Biochemist: The target is PqqD, the pyrroloquinoline quinone biosynthesis peptide chaperone from Spiribacter: MNGDVRVRLSAGMRLQWETAQSAYVMLYPEGMIKLNEPAGEILSRCDGRTVDALIGDLQQAFPRADLTADVITFLEEADSKGWLRTTKGEDDGY

The starting antibody Fv is: VH: EVQLQESGTELVKPGASVKISCKASGYRFKLGESHWVKQRPEQGLEWIGYILPVNGKTKYNEKFKVKATLTADQSSSTAYMQLNSLTSEDSAVYFCKREDLLIDLESYWGQGTTLTVSS VL: DIELTQSPSSLSASLGGKVTITCKASQDVHKFVGWYQHKPGKGPRLLIHYSSNLQPGIPSRFRGSGSGRDYSFSISNLEGGDIATYYCLQDAGGYTFGGGTKLEIK

Modelled complex:
Amino acid sequence: MNGDVRVRLSAGMRLQWETAQSAYVMLYPEGMIKLNEPAGEILSRCDGRTVDALIGDLQQAFPRADLTADVITFLEEADSKGWLRTTKGEDDGY
Amino acid sequence: EVQLQESGTELVKPGASVKISCKASGYRFKLGESHWVKQRPEQGLEWIGYILPVNGKTKYNEKFKVKATLTADQSSSTAYMQLNSLTSEDSAVYFCKREDLLIDLESYWGQGTTLTVSS
Amino acid sequence: DIELTQSPSSLSASLGGKVTITCKASQDVHKFVGWYQHKPGKGPRLLIHYSSNLQPGIPSRFRGSGSGRDYSFSISNLEGGDIATYYCLQDAGGYTFGGGTKLEIK
Repeated sequence: MNGDVRVRLSAGMRLQWETAQSAYVMLYPEGMIKLNEPAGEILSRCDGRTVDALIGDLQQAFPRADLTADVITFLEEADSKGWLRTTKGEDDGY
Repeated sequence: EVQLQESGTELVKPGASVKISCKASGYRFKLGESHWVKQRPEQGLEWIGYILPVNGKTKYNEKFKVKATLTADQSSSTAYMQLNSLTSEDSAVYFCKREDLLIDLESYWGQGTTLTVSS
Repeated sequence: DIELTQSPSSLSASLGGKVTITCKASQDVHKFVGWYQHKPGKGPRLLIHYSSNLQPGIPSRFRGSGSGRDYSFSISNLEGGDIATYYCLQDAGGYTFGGGTKLEIK
């Protein structure tokens, strides 16, 4: 997955903070899945920004780790599960 | 493919400390939770706690809050559990467990470390 | 801390039969209950998550259900390979295993 790819949640998927569980959950029409903290932080940034911008923002939230390879692997896995939509950088600022 | 390799069997004296390791390979280490579980035949499985290597955040079962200390080394992809002030009650098999970034949809376990505390 | 009371502590059943194991939480765990199979010499194996969702590759003869505080797990068409100890786990608040159920098949 290239750094200029844009990522967003697939249609029908909704990320929500659940106070009772102290966790992000992913909501879809037939159910819900509880997320660990890094999964929630990554998926909350899947709003149409590029992978590079997402990693840059996450590095500020997790300054003591080099996250690039781990986040790319996470995004590829989430995409393979149908959780993401990806597009190429049509908004690359000309 | 994810693999978790725990340190080998330990024989230790009462009152000592031990540090058990769990090396991960073939998996993204920093973003997954490293969990530790104690097994004794009569006590079943007991959750000890977890560490999140990306920020060092830990959570402990209250029963183990003084007994166990969890650490992680991102550079070696290794999680550690130190057990302090060992007694015969600490003799058990200790498993490390890695979770996918997605909660428990895939769960990876080490082979177990047998700890024997004897005088 | 959330406690899980798992019943029974042991079971004996026949090949091809069915068994049911229950797990009661001390408070609402909102379906955040999983079921593990544990055989000697191996690490535990997750069978079911979120009360009723089968893990990939797990046969549908394994079944989970429940909500709130009350959860159950069943195995139909018992096979010799099902001899194990079974545990419920909650992850709604911390992590807690039930006491386990040893299954024997005669």

Structural biologist: Every structure and binding outcome here comes from prediction, not measurement.

Biochemist: Numbering runs sequentially along each chain, with H: for heavy, L: for light and no prefix for the target. Which word fits binding with H:I103→S and L:F32→E, stronger or weaker?

Structural biologist: Neither; it is predicted to be about equal. In CDR-H3, serine trades isoleucine's contacts with K34, L35 and N36 for I33. In CDR-L1, phenylalanine lies against Q21, M32 and K34, whereas glutamate hydrogen-bonds to Q21 and forms a salt bridge with K34. Polar gains may offset lost packing. The starting design remains the running best.

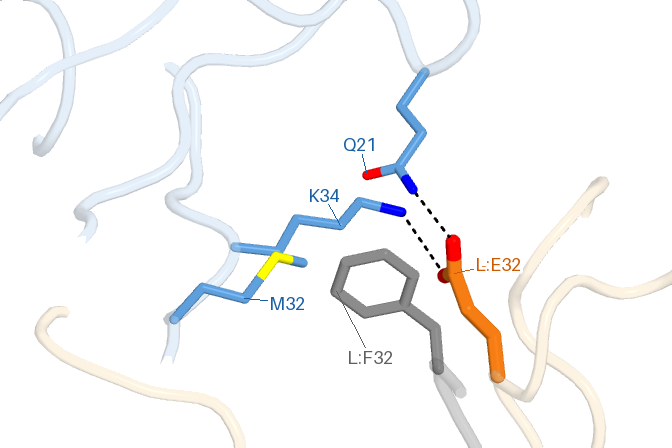
L:F32→E beside Q21, M32 and K34, with the old side chain gray, the new one orange and target residues blue. Only one of the repeated predictions is pictured each time, with dashes for its possible hydrogen bonds; the description keeps to bonds found in a majority of the models.

Biochemist: Is a design with H:I103→T and L:F32→W likely to gain or lose affinity?

Structural biologist: It is predicted to gain. Tryptophan keeps phenylalanine's partners and adds V25 and I33, while threonine sits against I33 and W83. Broader coverage of the target's strands plausibly helps, though neither substitution can take sole credit. Both carry forward into the new running best.

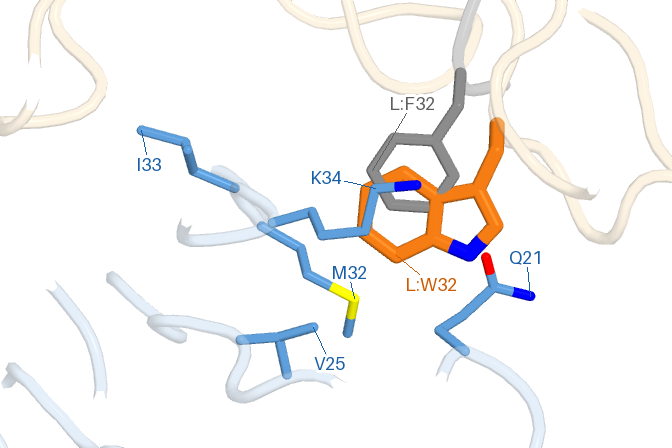
L:F32→W with target residues Q21, V25, M32, I33 and K34.

Biochemist: Should I prioritize H:V54→D with L:D91→Y when choosing binders to make?

Structural biologist: No; predicted binding falls sharply. The CDR-H2 valine touches F62, and the CDR-L3 aspartate holds K34 through a salt bridge and a backbone hydrogen bond. The variant cannot be placed reliably on the target, so I can only infer that losing a hydrophobic contact, a charge pair or both is responsible.

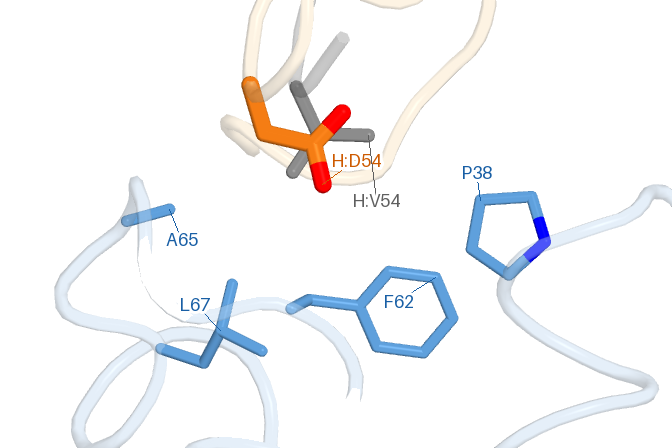
H:V54→D with target residues P38, F62, A65 and L67.

Biochemist: Stronger or weaker with L:Y50→E?

Structural biologist: Weaker, by prediction. This CDR-L2 position contacts M32 either way, but an aromatic ring probably suits methionine's nonpolar side chain better than a carboxylate does.

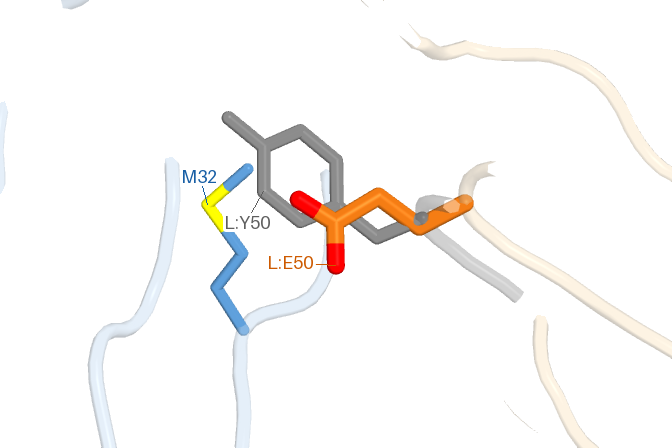
L:Y50→E beside the target's M32.

Biochemist: Would you expect H:R28→T to gain or lose affinity?

Structural biologist: Likely neither; computed affinity holds. Arginine in CDR-H1 lies along the helix at A69, D70 and T73, while the shorter threonine only grazes D70 and T73. Elsewhere, H:D100 gains a salt bridge to K81 and H:L101 reaches E77, perhaps compensating. The running best keeps arginine.

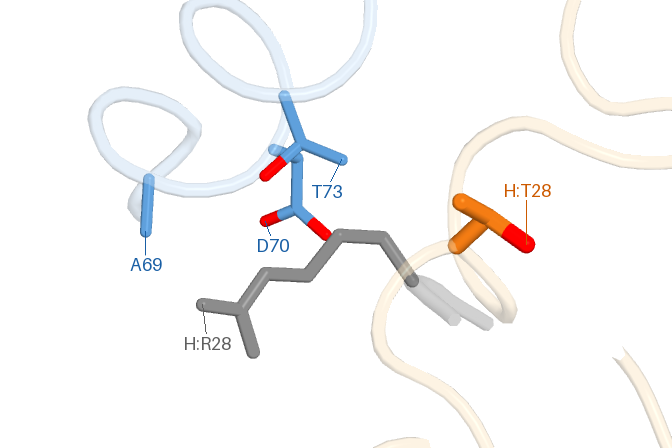
H:R28→T with target residues A69, D70 and T73.

Biochemist: Does L:H49→W with L:N53→V deserve priority?

Structural biologist: No; modelled binding falls. The framework histidine skims Y28, M32 and I33, whereas tryptophan rests on K34. The CDR-L2 asparagine brushes Y28, E30, G31 and M32, and valine brushes only M32. The backbone hydrogen bond from L:D91 also moves from K34 to Q21, suggesting that the pair disturbs how the light chain sits.

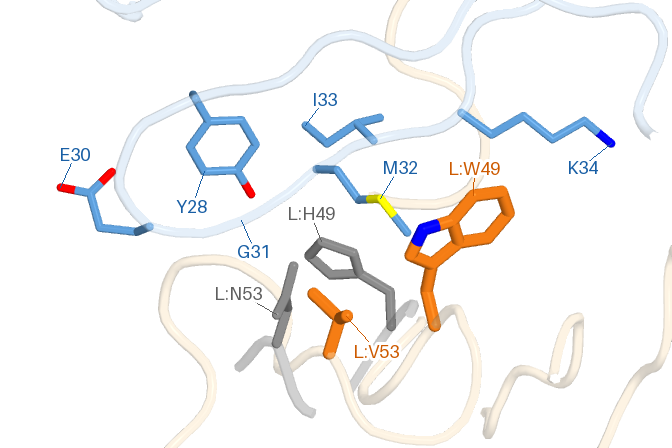
L:H49→W and L:N53→V with target residues Y28, E30, G31, M32, I33 and K34.

Biochemist: Pick the word for H:L102→N with H:T103→Y: stronger or weaker?

Structural biologist: Weaker, in the prediction. Leucine leans on the helix at F74, E77, A78 and K81, while asparagine meets W83 instead. Tyrosine leaves threonine's partners, I33 and W83, for K34, L35 and N36, and pairs its backbone with that of K34. Despite new hydrogen bonds, the rearrangement brings H:E106 near the likewise negative E77, which may contribute to the loss.

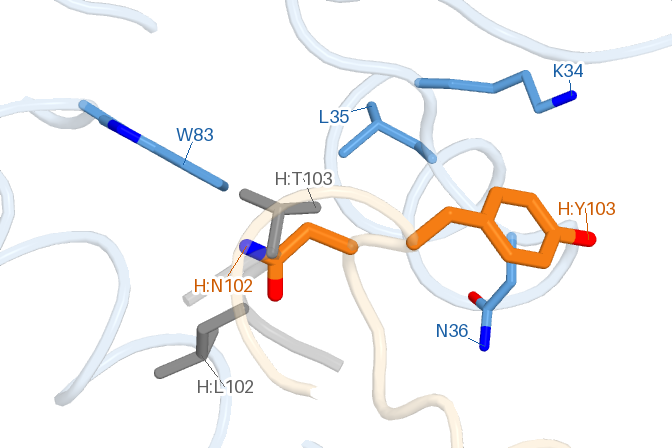
H:L102→N and H:T103→Y with K34, L35, N36 and W83, the old binder overlaid on the new pose.

Biochemist: Is H:T103→W with L:W32→I likely to gain affinity or lose it?

Structural biologist: It is expected to lose. Tryptophan at H:103 keeps threonine's contacts with I33 and W83, but isoleucine at L:32 retains only Q21 and K34, giving up V25, M32 and I33. H:L105 also loses I33. Thinner coverage of the strands is a plausible cause, although the substitutions are not separated.

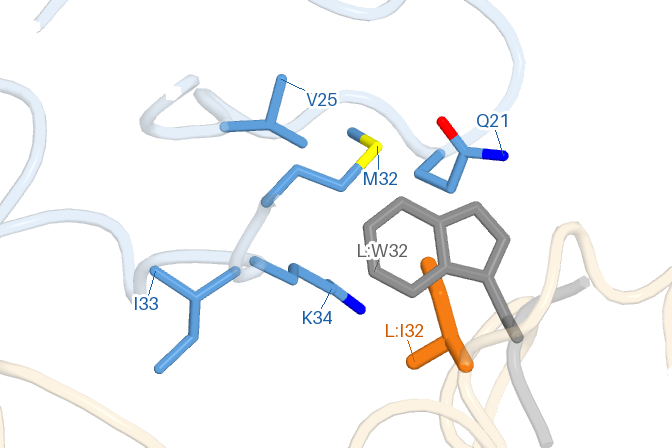
L:W32→I with target residues Q21, V25, M32, I33 and K34.

Biochemist: Should I prioritize H:K30→Y?

Structural biologist: No; predicted binding drops. This CDR-H1 lysine hydrogen-bonds to the D66 backbone and forms a salt bridge with D70. Tyrosine exchanges those for contact with A65, and neighbouring H:L31 loses its backbone hydrogen bond to N36. This acidic patch seems to prefer a flexible, positive side chain.

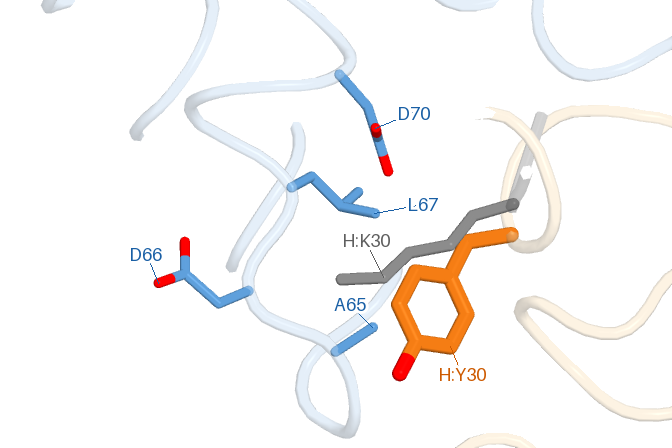
H:K30→Y with target residues A65, D66, L67 and D70.

Biochemist: Is binding stronger or weaker with L:Y50→K?

Structural biologist: Weaker, as modelled. Lysine keeps the M32 contact and adds a hydrogen bond to its backbone, but H:K30 loses packing against D70, H:L102 against A78 and H:L105 against I33. With either charge faring worse than tyrosine, a neutral ring appears better suited here.

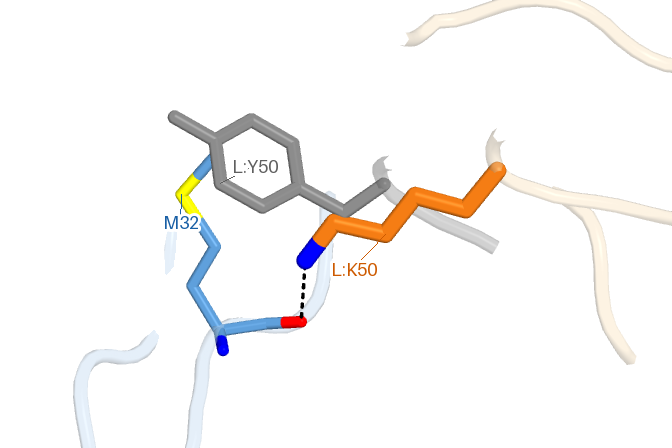
L:Y50→K beside the target's M32.

Biochemist: How do you assess H:L52→R, an affinity gain or loss?

Structural biologist: A predicted loss. Leucine in CDR-H2 rests on P38. Arginine preserves that contact and adds a salt bridge with E37, so the contacts do not explain the decline.

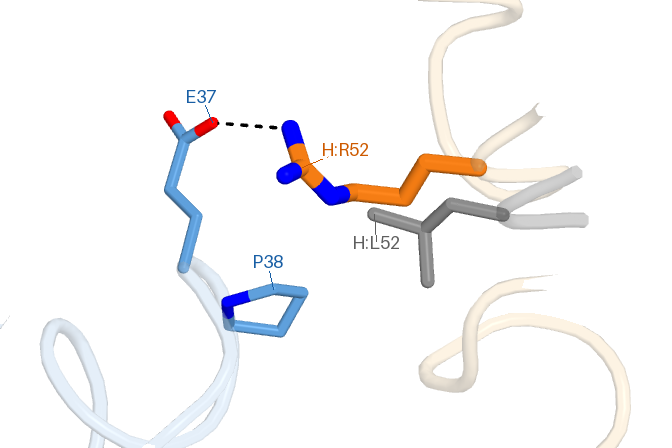
H:L52→R with target residues E37 and P38.

Biochemist: Should L:W32→D be high on my list?

Structural biologist: No; computed binding falls. Aspartate forms a salt bridge with K34 but abandons Q21, V25, M32 and I33, and H:L105 slips off I33. This single substitution shows that tryptophan matters in the running best, probably because a charge pair cannot replace its broad surface.

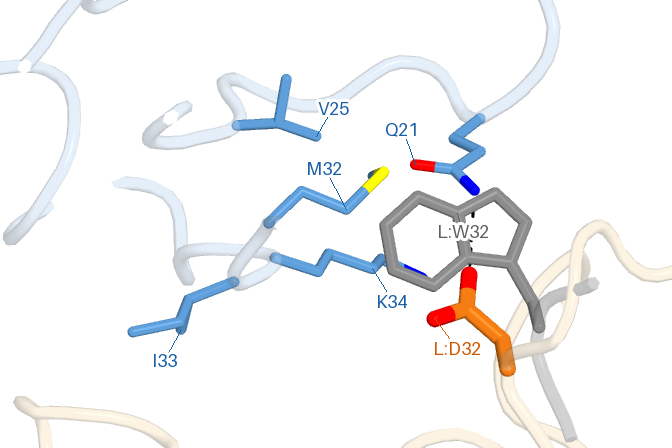
L:W32→D with target residues Q21, V25, M32, I33 and K34.

Biochemist: Stronger or weaker for H:L31→F with L:Y50→F?

Structural biologist: The prediction is weaker. Phenylalanine in CDR-H1 keeps leucine's contacts with N36, P38 and D70 and extends to I42, V71 and F74. At L:50, the ring still meets M32 without its hydroxyl. H:V54 loses F62, hinting that extra bulk shifts the fit, but either substitution could be responsible.

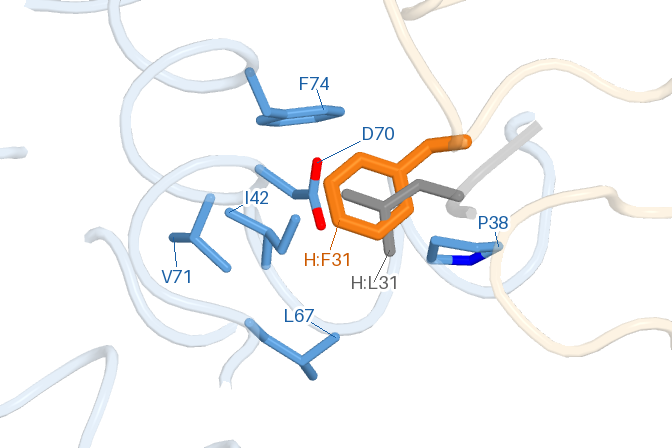
H:L31→F with target residues P38, I42, L67, D70, V71 and F74.

Biochemist: Is H:L102→G likely to gain or lose affinity?

Structural biologist: It is expected to gain. Leucine's contacts with F74, E77, A78 and K81 disappear, but glycine makes a backbone-to-backbone hydrogen bond with N36, and H:L101 takes over E77 and K81. H:D100 also no longer sits close to the negative E77. Glycine's small size and flexibility may let CDR-H3 settle in a way that leucine or asparagine does not. This becomes the running best.

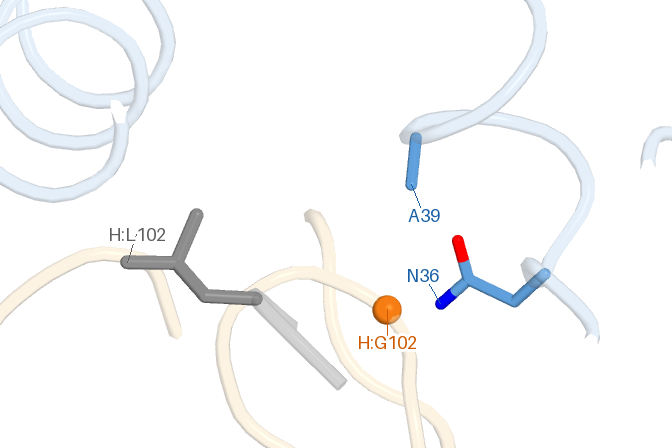
H:L102→G with N36 and A39, the old binder overlaid on the new pose.

Biochemist: Should I prioritize H:L101→Q with L:G93→I?

Structural biologist: No; predicted binding declines. Leucine nestles against F74, E77, K81 and W83. Glutamine keeps F74 and W83, hydrogen-bonds to K81 and pairs its backbone with that of N36, but H:E99 loses its hold on N36. In CDR-L3, neither residue at L:93 makes lasting target contact. A polar group may suit the aromatic patch less well, or isoleucine may act indirectly on its loop.

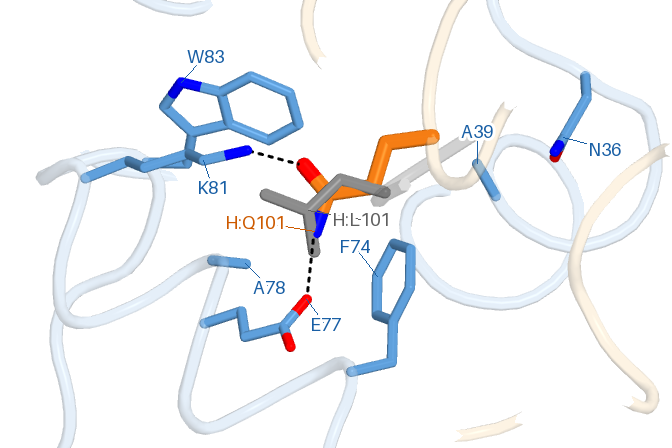
H:L101→Q with target residues N36, A39, F74, E77, A78, K81 and W83.

Biochemist: Which design is best overall?

Structural biologist: The one carrying H:L102→G, H:I103→T and L:F32→W. It is predicted to bind better than the start, with moderate confidence in its interface. Its sequence is: VH: EVQLQESGTELVKPGASVKISCKASGYRFKLGESHWVKQRPEQGLEWIGYILPVNGKTKYNEKFKVKATLTADQSSSTAYMQLNSLTSEDSAVYFCKREDLGTDLESYWGQGTTLTVSS VL: DIELTQSPSSLSASLGGKVTITCKASQDVHKWVGWYQHKPGKGPRLLIHYSSNLQPGIPSRFRGSGSGRDYSFSISNLEGGDIATYYCLQDAGGYTFGGGTKLEIK

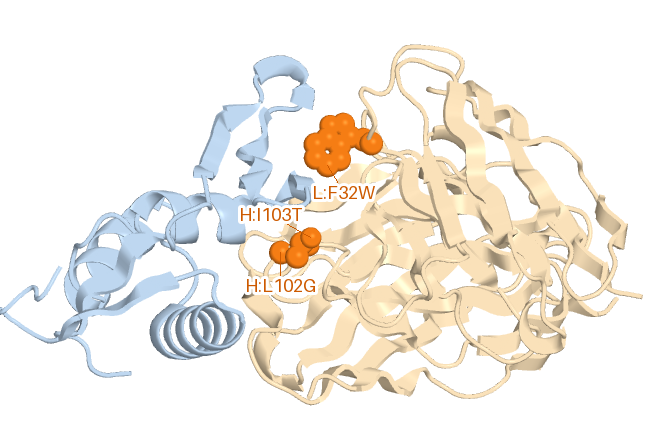
The final complex, with the target pale blue, the binder pale orange and side chains that differ from the start as orange spheres.

Biochemist: What does this target want from a binder?

Structural biologist: Along the strands, the predictions favor broad aromatic coverage: tryptophan at L:32 across V25 and M32 to K34, and tyrosine at L:50 against M32. H:T103 and H:L105 cover I33, while the acidic L:D91 pairs with K34.

Along the helices, they favor lysine at H:30 near D66 and D70, and glycine at H:102, whose backbone joins H:L31 and H:E99 in bonding to N36. Moderately sized hydrophobic residues complete the interface: H:L31 and H:L52 on P38, H:V54 on F62 and L67, and H:L101 on F74 and W83. Of these, only H:L52 is varied alone. H:28 tolerates threonine.

The predictions discourage charge at L:50, aspartate in place of L:W32, arginine at H:52 and, most strongly, H:V54→D combined with L:D91→Y. They give little reason to chase an extra salt bridge or hydrogen bond at the expense of existing packing.